Mutations in a minibinder against the BglJ helix-turn-helix domain

The target is the LuxR-type helix-turn-helix domain of the transcriptional activator BglJ from Escherichia coli.

Target sequence: YINQSRTLSPTEREILRFMSRGYSMTQIAEQLKRNIKTIRAHKFNVMSKLGVSSDAGLLEAADILL

Starting binder sequence: MSEEEEREALINEMVDLFFDYVEELAEKYDLDDGEEDALYLAILRGFGEDYSEMLEIADAYNDGKISKEEYKKAFERFREIVERHRQ

Predicted structure:
């Protein structure tokens, strides 16, 4: 059994949804009224949680998860 | 300084603490952008849940759900964690 949980936070899921719709990091920051540096940090944290290392890998995971 | 500007500056300080560490290493080893991103992800994994928790705290502060004092206390603890990794 896997004892560790790798779940996306609500914010992380929302960012992933925007990315799958073709939004840029700047556009996502505006939409969520967040600091763009925080949006970028969340993106890398999602990559870490999902075990991907590229935007393409992230979007592929989004197609499965969303 | 407005409350909104101060909040942004305090959040930027936390995010910059982590990114500046990665950038220092990337410059030291003359890494390109792709290598820097890979280093960032590797360092992120070394922090485990600590960085994820700090990001959630920053979001809560941005949303007005926690006080500035509560945010600063969490950031001080995170700064100590980052310092341990730098040594």
């Amino acid at each position: 059994y896997i004892n560790q949980s790798r779940t996306l936070s609500p914010t992380e899921r929302e960012i992933l949804r925007f990315m799958s719709r073709g939004y840029s990091m700047t556009q996502i920051a505006e939409q969520l009224k967040r600091n763009i540096k925080t949006i970028r940090a969340h993106k890398f944290n999602v990559m870490s949680k999902l075990g991907v290392s590229s935007d393409a890998g992230l979007l592929e995971a989004a197609d499965i998860l969303l | 300084m407005s409350e909104e500007e101060e909040r942004e500056a305090l959040i930027n300080e936390m995010v910059d603490l982590f990114f500046d560490y990665v950038e220092e290493l990337a410059e030291k080893y003359d890494l390109d952008d792709g290598e820097e991103d890979a280093l960032y992800l590797a360092i992120l994994r070394g922090f485990g849940e600590d960085y994820s928790e700090m990001l959630e705290i920053a979001d809560a502060y941005n949303d007005g759900k926690i006080s500035k004092e509560e945010y600063k206390k969490a950031f001080e603890r995170f700064r100590e964690i980052v310092e341990r990794h730098r040594q």

All structures and binding changes described here are computed predictions rather than measurements.

In trial 1, the D16E variant is expected to bind on par with the starting design, which remains the running best. On binder helix 1, D16 lies against target K37 and forms a salt bridge with it. The longer glutamate keeps the charge but only grazes that lysine, which suggests that this salt bridge is not essential.

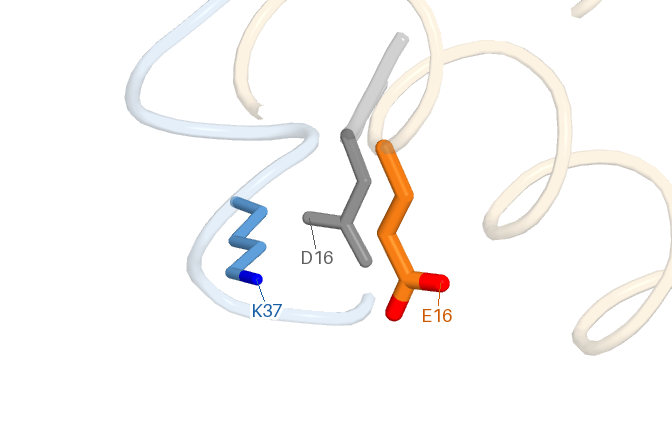
D16E near target K37, with the old side chain in gray, the new one in orange and target residues in blue. Dashes in these pictures mark polar contacts in a single prediction; the text counts only contacts that most of the models share.

In trial 2, D63E slightly strengthens the predicted interaction and is carried forward. On binder helix 3, D63 forms a salt bridge with target R34, whereas E63 merely brushes target T11. The local contacts do not explain the gain, although elsewhere binder Y51 gains a hydrogen bond to the backbone of target A41, and binder L55 reaches target N45.

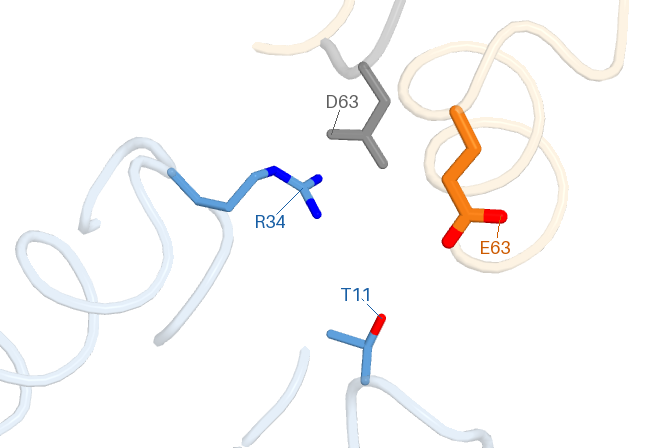
D63E, with target T11 and R34.

Trial 3 combines Y51W and D59L, and the effect is a large reduction in predicted binding. In the running best, binder Y51 meets target A41 and N45, while binder D59 forms a salt bridge with target R34 and a hydrogen bond with H42. Leucine can make neither bond, a plausible cost. The variant cannot be placed reliably on the target, however, and the effects of the two mutations cannot be separated.

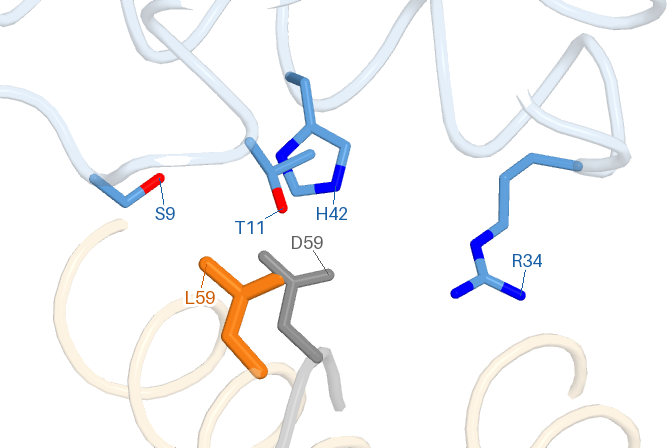
D59L, with target S9, T11, R34 and H42.

The binder with D37L, Y51W and A60D, in trial 4, is a predicted hit comparable to the running best and is not kept. On binder helix 2, L37 gives up the aspartate's salt bridge with target R40, keeps contact with F44 and reaches M47 and S53, so nonpolar contact may offset the lost charge pair. Binder W51 rests on target A41, and position 60 makes no lasting contact. Tryptophan is tolerated at 51 here, which casts suspicion on D59L in trial 3.

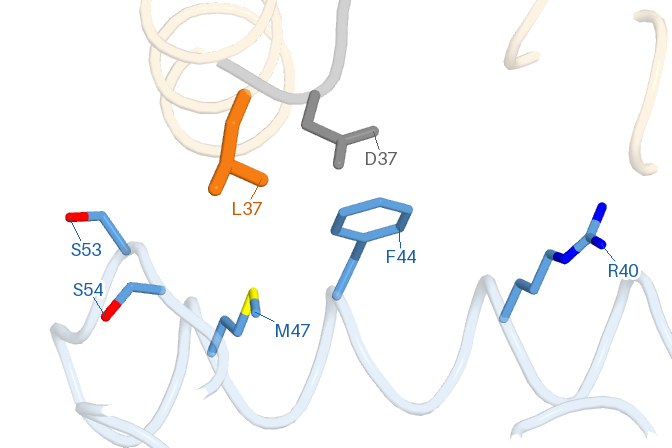
D37L, with target R40, F44, M47, S53 and S54.

With Y40F and L55S in trial 5, the modelled grip on the target loosens greatly, and no dependable bound arrangement emerges. Beforehand, binder Y40 leans on target F44, and binder L55 sits among target A41, H42 and N45. Phenylalanine preserves the ring at 40, whereas serine removes most of the nonpolar bulk at 55. L55S is therefore the likelier cause, though it is not tested alone.

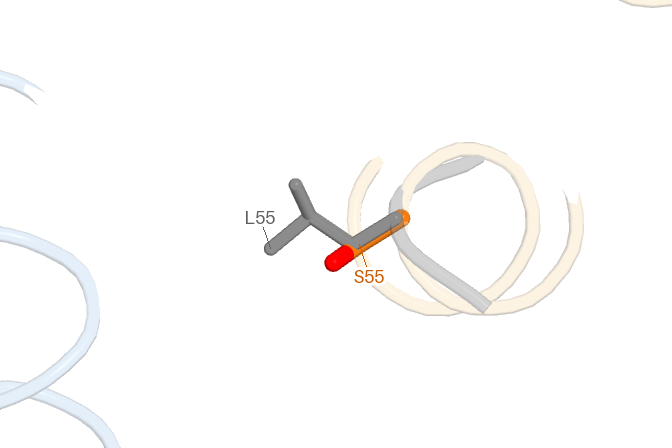
L55S, with the old binder superimposed on the new pose.

In trial 6, F19L is predicted to reduce affinity compared with the running best. The ring of F19, on binder helix 1, covers target K37, R40 and A41, but the smaller leucine scarcely reaches R40. Binder Y51 also loses its contacts with target A41 and N45. Leucine appears to surrender the ring's coverage without offering another interaction in its place.

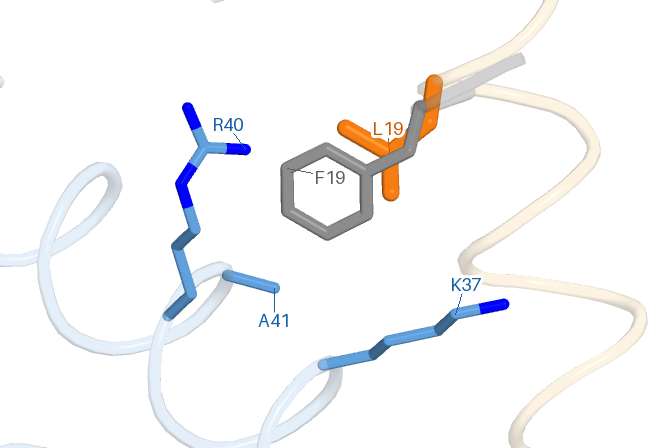
F19L, with target K37, R40 and A41.

For the D16W and L55Y variant of trial 7, binding is expected to be far weaker than that of the running best. Tryptophan cannot keep the salt bridge from binder D16 to target K37, and tyrosine may be too large for the leucine's place against target A41, H42 and N45. The new complex is too uncertain to confirm either explanation. Since trial 1 loses the same salt bridge without penalty, position 55 again looks sensitive.

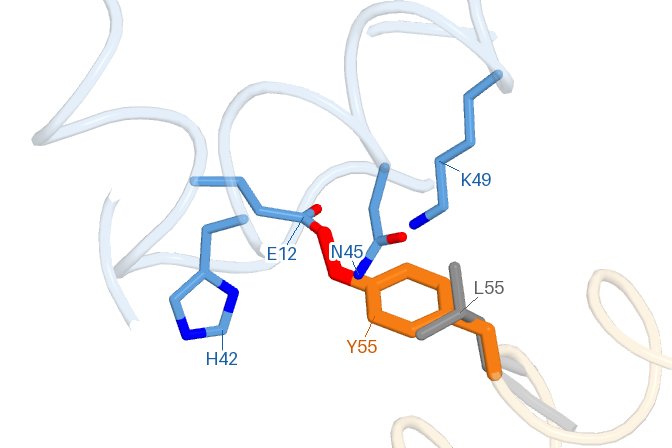
L55Y near target E12, H42, N45 and K49, with the old binder superimposed on the new pose.

Trial 8 pairs F19E with L44V, and the main result is a much stronger predicted interaction. Binder E19 still lies along target K37 and now forms a salt bridge with R40, so an acid seems to suit this basic patch better than a ring. On binder helix 2, V44 touches target F44 as leucine did. Binder Y40 also gains contact with target R40, and binder R45 with target S48. Both mutations join D63E in the running best.

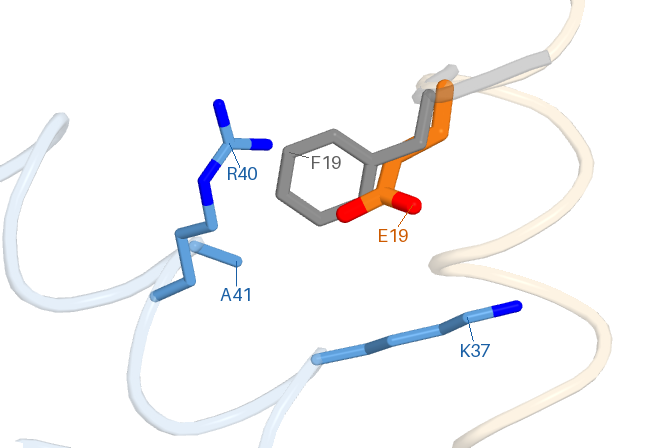
F19E, with target K37, R40 and A41.

In trial 9, V44Q and E63L sharply reduce computed binding. Binder Q44 stays against target F44 and adds hydrogen bonds to N45, while L63 hardly touches target R34 and replaces a glutamate with no persistent contact. Elsewhere, binder D37 loses its salt bridge with target R40, and binder E19 leaves target K37. The new hydrogen bonds apparently fail to compensate, perhaps because a polar amide is costly to bury beside an aromatic ring.

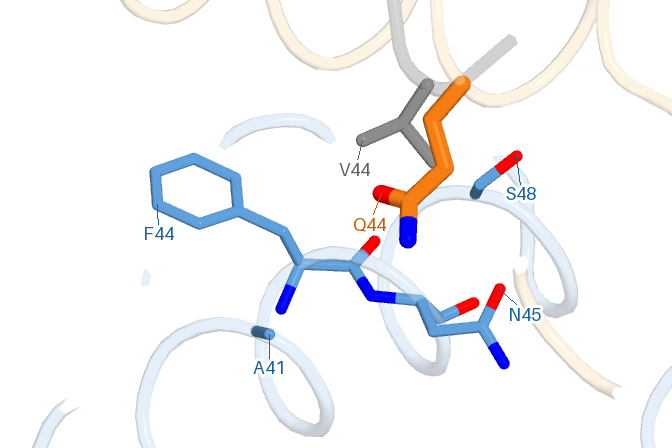
V44Q, with target A41, F44, N45 and S48.

The binder with E8Q, E19F and V44L, in trial 10, is predicted to be a far weaker hit than the running best. This variant reverses trial 8 and neutralizes binder E8, which loses its hydrogen bond to the backbone of target N35. Binder L44 spreads over target F44, N45 and S48, and F19 returns to target R40 and A41. Target R40 loses its salt bridges with both binder positions 19 and 37, which probably outweighs the broader packing.

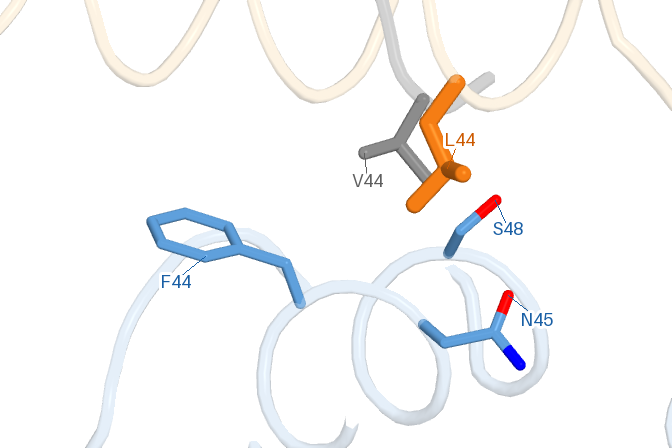
V44L, with target F44, N45 and S48.

Trial 11 introduces N12L, E19Q and D37I, and the predicted grip loosens. Binder L12 settles against target N35 and K37, which the asparagine only skims. However, binder Q19 holds no stable contact, and I37 makes only a marginal one with target F44. Both acidic partners of target R40 are gone. Because glutamine is close to glutamate in size, its disengagement suggests that charge matters at position 19.

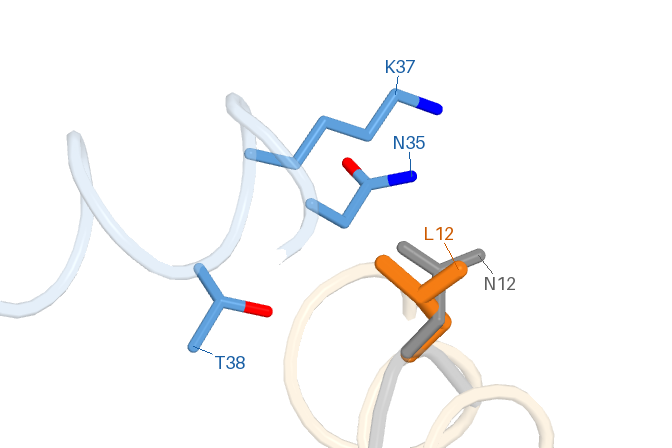
N12L, with target N35, K37 and T38.

In trial 12, I11E and D16E are predicted to lower affinity relative to the running best. On binder helix 1, I11 has only glancing contact with target R34 and T38, while E11 forms a salt bridge with the first and a hydrogen bond with the second. Binder E16 again loses the salt bridge with target K37. That mutation was neutral alone in the starting design, so the contacts do not readily explain the decline.

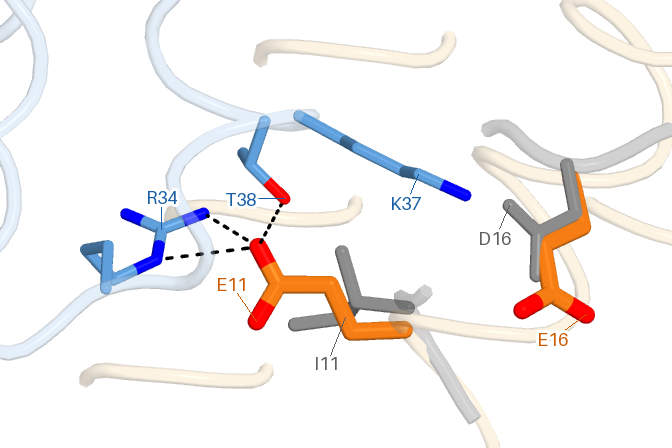
I11E and D16E, with target R34, K37 and T38.

For the G46A, Y51F and N62F variant of trial 13, expected binding is stronger, and all three mutations enter the running best. Binder F51 lacks the hydroxyl for a hydrogen bond to the backbone of target A41, but its ring fits against A41 and N45. Binder F62 extends the asparagine's contact with target R34 to K33, plausibly lying along the hydrocarbon stems of both. Position 46 makes no regular contact, though alanine may stabilize binder helix 2. The individual contributions are unresolved.

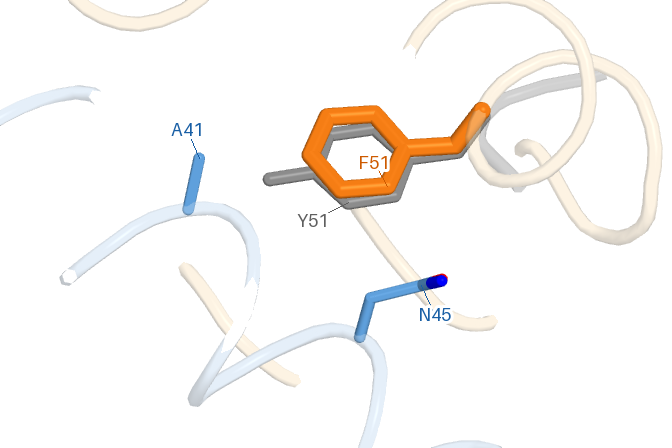
Y51F, with target A41 and N45.

In trial 14, A38E leaves the predicted interaction essentially unchanged and is not retained. Neither alanine nor glutamate at this site on binder helix 2 engages the target consistently. Added negative charge seems to offer little without a basic partner to pair with.

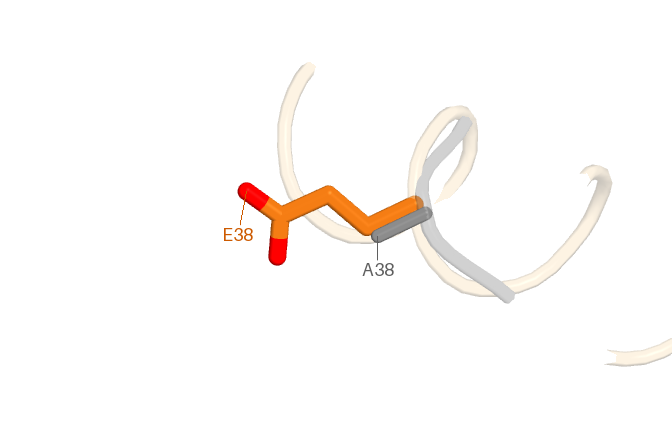
A38E on the binder, with no target residue close enough to be drawn.

The effect of L41W, E56V and F62R in trial 15 is a large drop in modelled binding. Binder W41 keeps the leucine's contacts with target F44, M47 and S53 but trades S48 for V52. Binder V56 loses the glutamate's faint contacts with target S9 and K49. Binder R62 puts a positive charge beside target R34, which also loses its salt bridge with binder E8. Repulsion is a reasonable explanation, although the bulk of tryptophan may contribute.

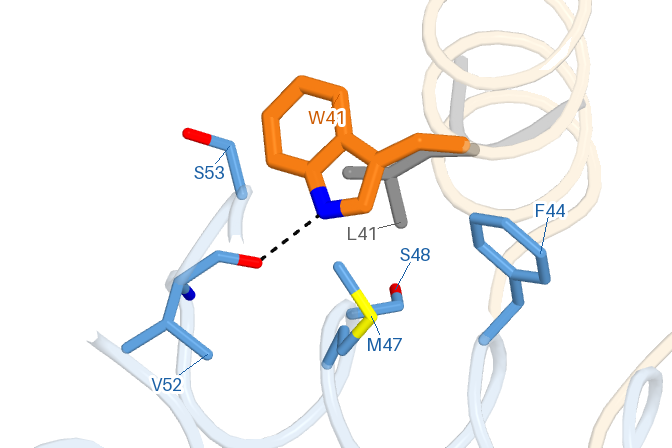
L41W, with target F44, M47, S48, V52 and S53.

The binder with R45L, in trial 16, is computed to match the running best, which stays in place. On binder helix 2, leucine preserves the arginine's contact with target S48 but loses its hydrogen bond to the backbone of V52. That bond appears dispensable, though a new one between binder S52 and target R6 may compensate.

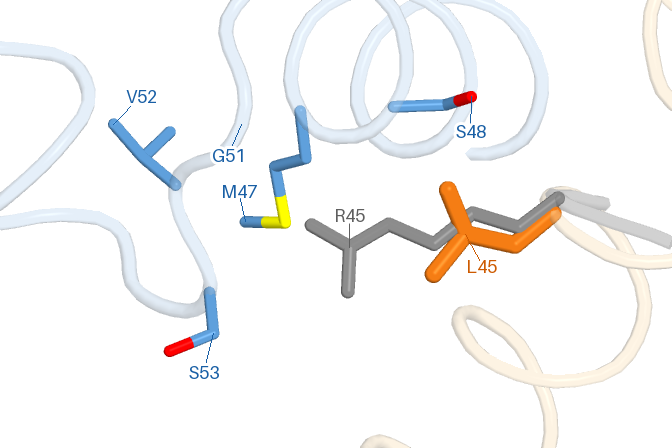
R45L, with target M47, S48, G51, V52 and S53.

With E8W, D16Y and R45M in trial 17, the modelled grip loosens. Binder W8 lies across the target loop from K33 to N35 but forfeits the glutamate's salt bridge with R34 and hydrogen bonds to N35 and T38. Binder Y16 touches target K37 without pairing charges, a role that binder E19 takes up. Binder M45 keeps contact with target S48, much as leucine did without penalty, so the lost polar bonds of helix 1 are the more likely cost.

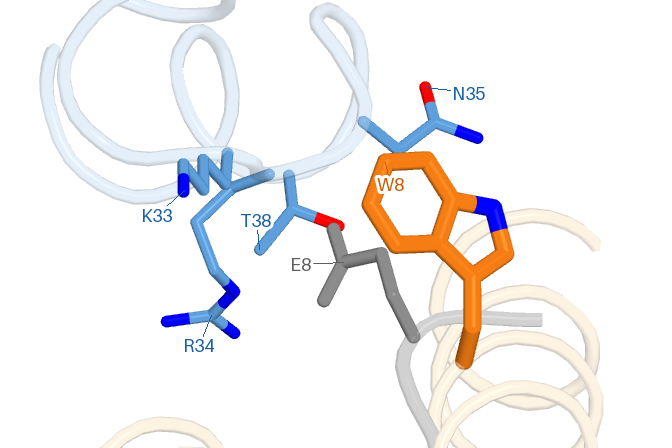
E8W, with target K33, R34, N35 and T38.

In trial 18, E8Q, V44L and F51Y are predicted to preserve the affinity of the running best and are not adopted. Binder Q8 loses the salt bridge with target R34 but makes hydrogen bonds to the backbone of K33 and N35. Binder L44 reaches target N45 as well as F44, while Y51 keeps target A41 and loses N45. E8Q and V44L also occur in trial 10, so E19F probably drives that large loss, although the surrounding sequences differ.

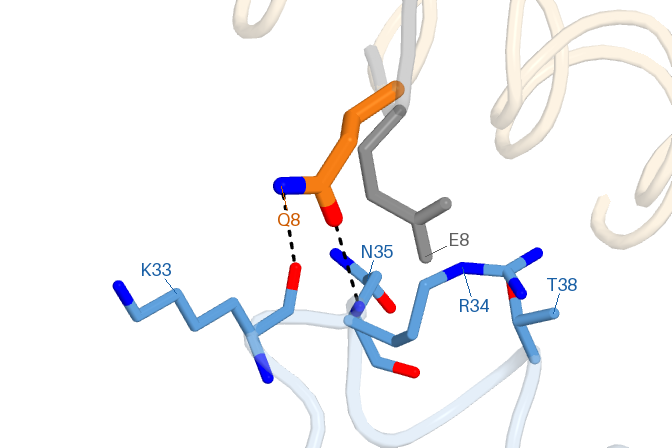
E8Q, with target K33, R34, N35 and T38.

The best design overall comes from trial 13 and carries F19E, L44V, G46A, Y51F, N62F and D63E. It is predicted to bind far better than the starting design, and its interface is modelled with confidence.

Final binder sequence: MSEEEEREALINEMVDLFEDYVEELAEKYDLDDGEEDALYLAIVRAFGEDFSEMLEIADAYFEGKISKEEYKKAFERFREIVERHRQ

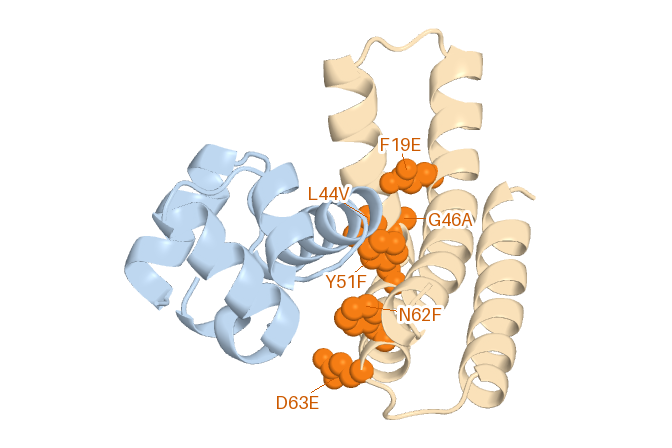
The final complex, with the target in pale blue, the binder in pale orange and side chains that differ from the start as orange spheres.

The predictions favor acidic side chains placed directly against the target's basic residues. Binder E19 and D37 pair with target R40, binder D16 with target K37, and binder E8 and D59 with target R34. Glutamate at 19 has the most support, while the case for aspartate at 59, which also bonds to target T11 and H42, is less direct. Other acids are more replaceable: in combined variants, binder position 8 accepts a glutamine that keeps backbone hydrogen bonding, and position 37 accepts a leucine that reaches target M47.

The predictions also favor nonpolar contact along the target helix that bears A41 and F44. Binder Y40, L41 and a valine or leucine at 44 surround target F44. An aromatic ring at binder position 51 and a leucine at 55 cover target A41 and N45, and binder F62 lies against target K33 and R34. Binder positions 38, 45 and 60 tolerate some change.

The changes to avoid, mostly inferred from combined mutations, are an uncharged side chain at binder position 19, leucine at 59, a much smaller or larger residue at 55, glutamine at 44 and a positive charge beside target R34. Extra contacts alone do not ensure better predicted binding, particularly when they come at the expense of the salt bridges to target R40.